The target is PqqD (coenzyme PQQ synthesis protein D) from Actinomycetes, or possibly one domain of it. Its binding site takes in an exposed strand edge, the sheet face beside it and an adjoining helical surface. The structures and outcomes here are all computed predictions, plausible but unverified by experiment.

Target sequence: MTFALSPDVSITDVGDGMVLLDERGGRYFQLNETGALVLRRVLAGVAVDAVVAELRDRHPDAAGRVADDVSGIIDSLCAAEVVVR

Starting binder, a 94-residue miniprotein: GEEIEIGIEMRELDEAEEEVKEFLREVKEELEDEERKEEVEEIIELVEVEFEGMSPKQRVVFAVKLFNYVKKAAKEGGEITREGLDDILEEVLQ

This is the structural model for those sequences.
Amino acid sequence: MTFALSPDVSITDVGDGMVLLDERGGRYFQLNETGALVLRRVLAGVAVDAVVAELRDRHPDAAGRVADDVSGIIDSLCAAEVVVR
Amino acid sequence: GEEIEIGIEMRELDEAEEEVKEFLREVKEELEDEERKEEVEEIIELVEVEFEGMSPKQRVVFAVKLFNYVKKAAKEGGEITREGLDDILEEVLQ
Repeated sequence: MTFALSPDVSITDVGDGMVLLDERGGRYFQLNETGALVLRRVLAGVAVDAVVAELRDRHPDAAGRVADDVSGIIDSLCAAEVVVR
Repeated sequence: GEEIEIGIEMRELDEAEEEVKEFLREVKEELEDEERKEEVEEIIELVEVEFEGMSPKQRVVFAVKLFNYVKKAAKEGGEITREGLDDILEEVLQ
């Protein structure tokens, strides 16, 4: 599955996280460091399952909720129409 | 937080400046040192001026950097200073 930013959305790194600016919608989205990692990977074409595996390896204490959290942030960005699949 | 969290927050672009200024006013009101209150007030005034000259992208980056700065200071007991604001401005306006 391939993901892309909506045409009018831009990304800017801020600290260890990032900001998605949706000027047309009059909104912006702040992603923390882990959220930014997820988005960068999926926009680069990394499969969602591989992103989940990477985060589980980095954070064994959170492994049980990583898949849901990754799906949740992707679904939220798609529902807001700042990411398209 | 101290636990991993995959986080996203949505905010309205039109409200970015006022939300940051209100946060700064809250910090100012909790201070007891008059010199520190005056320094935070000067920061609020500069924020107003700088927002006027910024593009939408600059406004968002500036607001997010300010939120992060103020939250870190409040959480860790640090100071909000003119020097800290100037550093943020350099990063935004570069």

The binder's N-terminal loop lies across the target's helices, and its strand pairs with the target's Y28 and Q30. Its first and third helices cover the sheet face. Each step makes replacements in the current lead, initially this starting design.

We begin with E9K and M10E. The binder's E9 forms a backbone hydrogen bond with target Q30, and M10 rests against target R27 and F29. The predicted takeaway is that binding holds steady, so neither is kept. K9 preserves the backbone bond, while E10 stays on F29 and forms a salt bridge with R27. That bridge may just offset the loss of methionine's greasy surface.

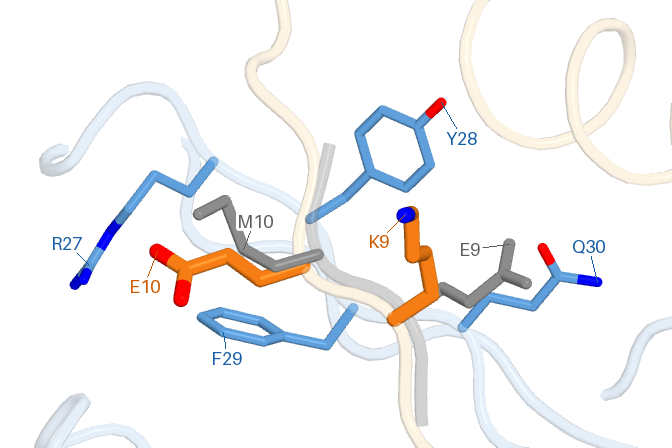
M10E and E9K beside target R27, Y28, F29 and Q30, with old side chains in gray, new ones in orange and target residues in blue. Dashes in these pictures mark polar contacts in a single prediction; the text goes by what most predictions agree on, which may be fewer bonds.

Next, E9S shortens that same glutamate opposite target Q30. This variant is predicted to bind about as well as the current lead, which stays. Serine makes the same backbone bond, suggesting that the side chain matters little here.

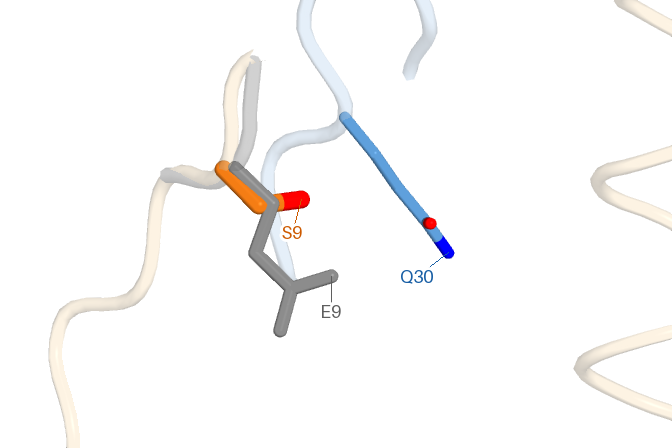
E9S beside target Q30.

E2P and I4Y both change the N-terminal loop. The binder's E2 has no lasting target contact, while I4 touches target T34, H59 and A62 and hydrogen-bonds through backbone to R65. According to the prediction, the pair makes the binder better at holding the target, and both are carried forward. P2 stays clear of the target. Y4 gives up the backbone bond but spreads onto R65, V66 and D69, hydrogen-bonding to D69. A broad ring with a polar tip suits this mixed surface and is the likelier cause, though neither replacement is tested alone.

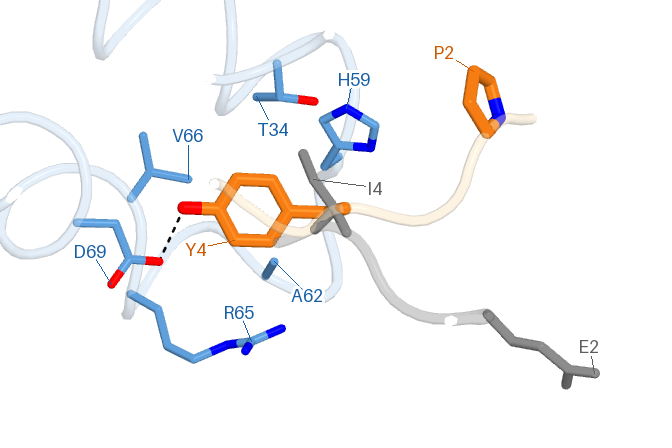
I4Y and E2P, with target T34, H59, A62, R65, V66 and D69.

E3I and I8K follow. The binder's E3 only grazes target H59, whereas I8 nestles among target F29, L31, I73 and L77. Modeling suggests that the binder loses much of its affinity, and the pair is dropped. I3 makes no lasting contact, and K8 leaves F29 while hydrogen-bonding to target S76. Putting a charge into a hydrophobic patch is the probable cost, although E3I may contribute.

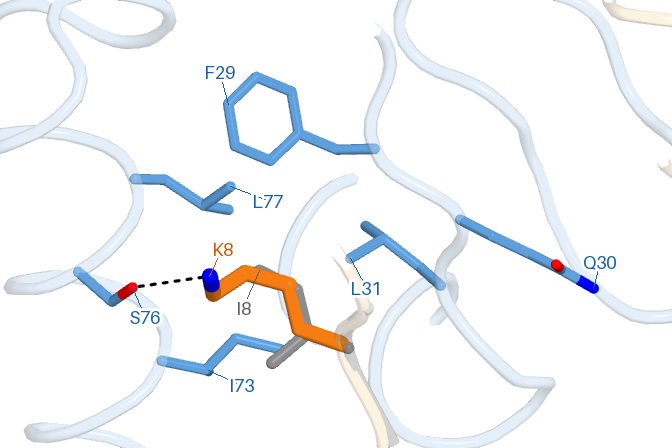
I8K among target F29, L31, I73, S76 and L77.

M10W and L13F introduce aromatic rings. The binder's M10 lies on target R27 and F29, while L13 touches target L21, E23 and G26 through Y28, with a backbone bond to G26. On this prediction, binding would be far weaker, so the current lead stands. Both rings keep the old partners, but the hydrogen bonds from binder R11 and N68 to target Q30 disappear. The added bulk may shift how the binder sits.

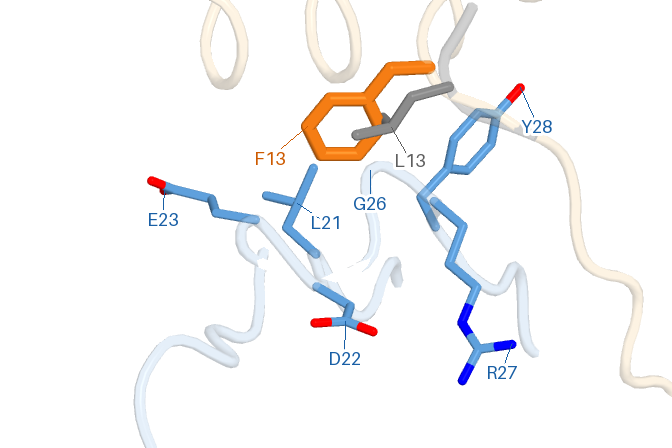
L13F beside target L21, E23, G26, R27 and Y28.

V60L and V64M enlarge two valines on the third helix. V60 touches target Y28, and V64 touches target V14, V19, Y28 and Q30. The computed result is that binding deteriorates sharply, and neither is adopted. L60 now also reaches V19 and L21, but M64 loses Q30, as do binder R11 and N68. Either longer side chain could be propping the helix away from the sheet.

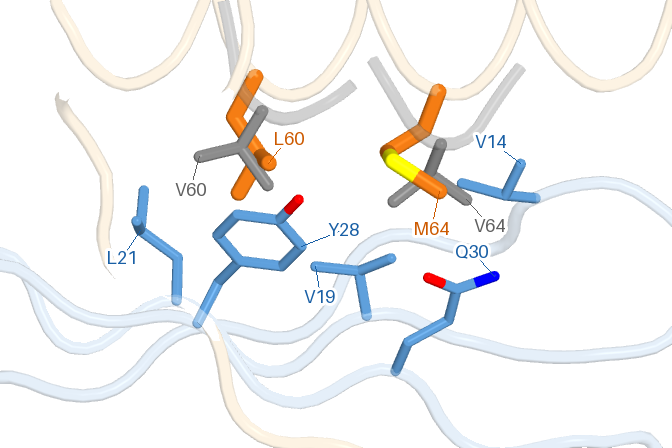
V64M and V60L over target V14, V19, L21, Y28 and Q30.

Now take Y4M with I8R, replacing the tyrosine bonded to target D69 and the isoleucine in the patch around target L31. This variant is predicted to be a much weaker binder than the current lead and is set aside. M4 loses D69 altogether, though it gains a backbone bond to R65. R8 loses I73 and bonds to S76, like the earlier lysine. Both the missing ring and the new charge are plausible causes.

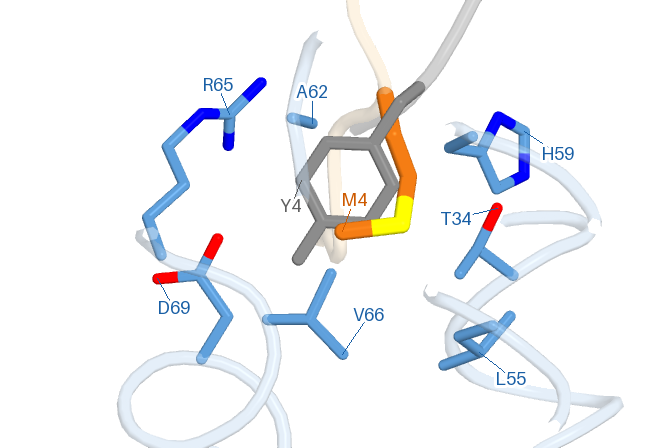
Y4M with target T34, L55, H59, A62, R65, V66 and D69.

L13F then appears alone, changing the leucine that sits by target L21 and G26. According to the prediction, it makes the binder worse at holding the target, so leucine stays. F13 has the same partners and backbone bond, so the contacts don't explain the loss, though a rigid ring may fit less comfortably. The drop is smaller than with M10W present, hinting that the tryptophan carries its own cost.

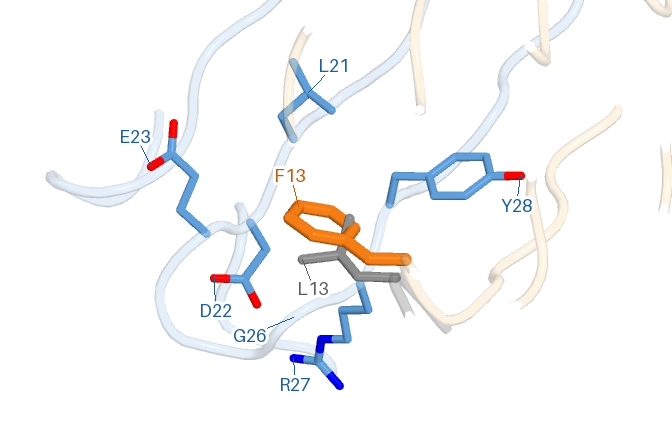
L13F beside target L21, E23, G26, R27 and Y28.

E3D and F67A trim binder residues that only brush target H59 and Y28, respectively. In the model, the binder retains its affinity, and the current lead is unchanged. D3 skims target T34 and H59, while A67 has no lasting contact. The Q30 bonds from binder R11 and N68 vanish here too, so their loss alone probably doesn't account for the earlier drops.

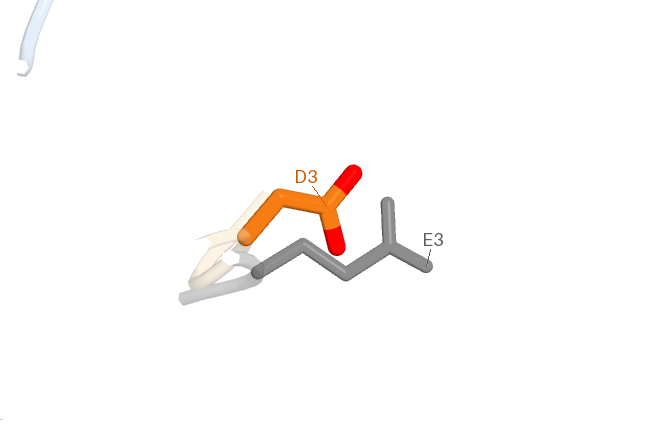
E3D, with no target residue close enough to be drawn.

I6A is paired with L13F. The binder's I6 lies against target T34, D69, V70 and I73, and L13 is again the leucine by target G26. On this prediction, binding would be weaker, and both are discarded. A6 keeps only T34 and D69, while F13 keeps leucine's partners. The outcome resembles L13F alone, so the alanine seems to add little harm.

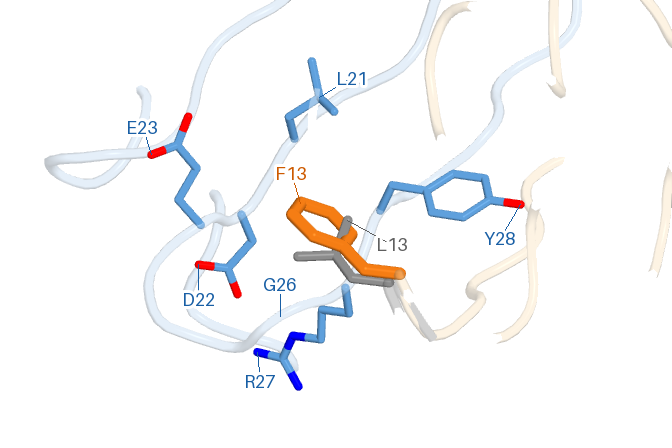
L13F with target L21, E23, G26, R27 and Y28.

I6A returns with E9D, shortening both that isoleucine on the target's helices and the glutamate opposite target Q30. The predicted takeaway is that binding holds steady, and the current lead remains. A6 again loses V70 and I73, and D9 keeps the backbone bond. Despite its hydrophobic contacts, the isoleucine at position 6 appears dispensable.

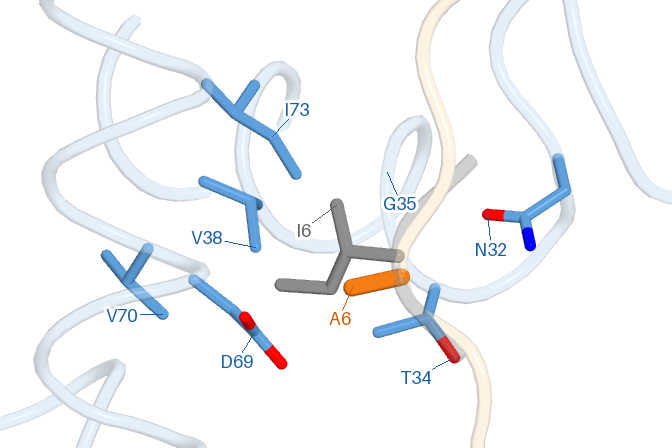
I6A beside target N32, T34, V38, D69, V70 and I73.

E9K and T81D alter the strand residue paired with target Q30 and a binder loop residue away from the interface. The variant is predicted to bind no differently from the current lead, so it isn't taken up. K9 keeps the backbone bond and D81 stays off the target, consistent with neither side chain doing much there.

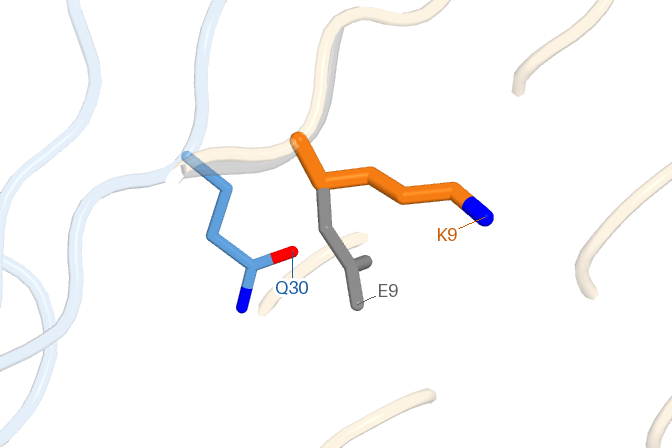
E9K beside target Q30.

I8R and V64W replace the isoleucine in the target's L31 patch and the valine over target V14, V19, Y28 and Q30. According to the prediction, the binder becomes far worse at holding the target, and both are rejected. R8 bonds to S76 but loses F29 and L77, while W64 picks up target G15 and loses Y28. This fits the earlier trouble with charge at 8 and bulk at 64, without separating the two.

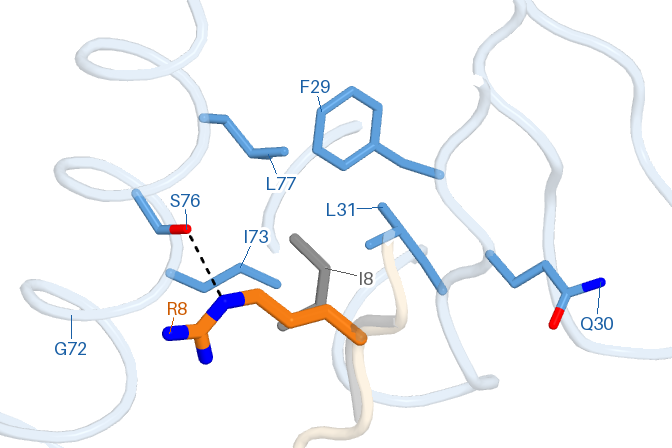
I8R among target F29, L31, I73, S76 and L77.

E19D shortens a glutamate on the binder's first helix that only grazes target Y28. Modeling suggests that the binder gains affinity, and this becomes the current lead. D19 has no lasting target contact. Elsewhere, binder P56 meets target E23 and binder L13 leaves target R27. These shifts don't clearly explain the gain, which may be indirect.

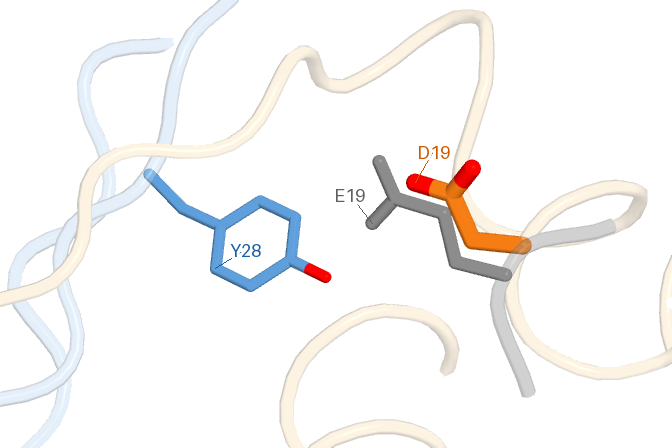
E19D near target Y28.

R11Y and E12D sit on the binder's strand. R11 lies against target Y28, pairs with its backbone and hydrogen-bonds to Q30, while E12 skims target G26 through Y28. On this prediction, binding would be no different, so neither is kept. Y11 retains both Y28 interactions but loses the Q30 bond, and D12 remains peripheral. Binder E5 also gains a salt bridge to target R65. Backbone pairing and covering Y28 may be what count at position 11.

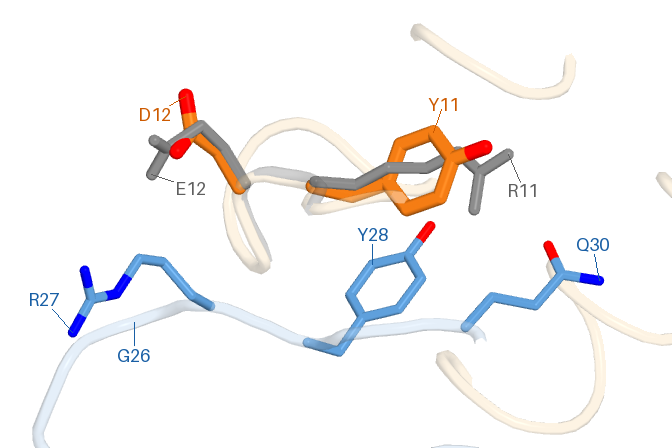
R11Y and E12D beside target G26, R27, Y28 and Q30.

E9K is now combined with V60A. The binder's E9 pairs with target Q30, and V60 in the current lead touches target V19 and Y28. The predicted takeaway is that binding improves, and both are carried forward. K9 keeps the backbone bond. A60 touches only Y28, but binder L13, A16 and A63 now close in on that ring too, suggesting that a smaller side chain lets the helices settle around it. V60A is the likelier cause, since earlier variants with E9K were neutral, but it is never tested alone.

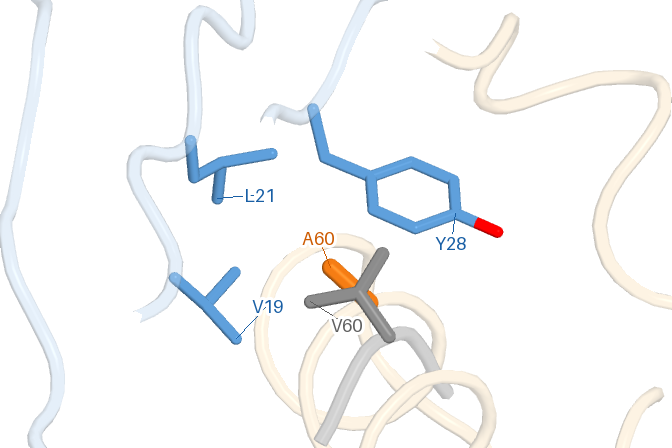
V60A with target V19, L21 and Y28.

That design is the overall best, carrying E2P, I4Y, E9K, E19D and V60A. It has a confidently modelled interface and is predicted to bind far better than the start.

Final sequence: GPEYEIGIKMRELDEAEEDVKEFLREVKEELEDEERKEEVEEIIELVEVEFEGMSPKQRAVFAVKLFNYVKKAAKEGGEITREGLDDILEEVLQ

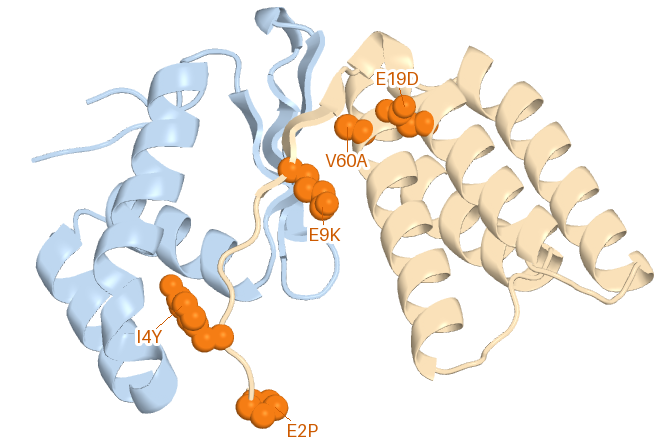
The whole final complex, with the target in pale blue, the binder in pale orange and side chains that differ from the start as orange spheres.

For this target, the predictions favor a binder that runs its backbone along target G26, Y28, Q30 and N32, with hydrophobic side chains on either side. They favor tyrosine at binder position 4, reaching target D69, and isoleucine at 8, filling the target's F29, L31, I73 and L77 patch. Around target Y28 they favor compact residues: leucine at 13, alanine at 60 and valine at 64. Aspartate at 19 is preferred to glutamate for unclear reasons, while positions 6, 9 and 11 look tolerant of the replacements tried.

The clearest thing to avoid is phenylalanine at 13. Positive charge at 8, tryptophan at 10 and larger residues at 60 or 64 also look unfavorable, though that evidence comes only from paired replacements.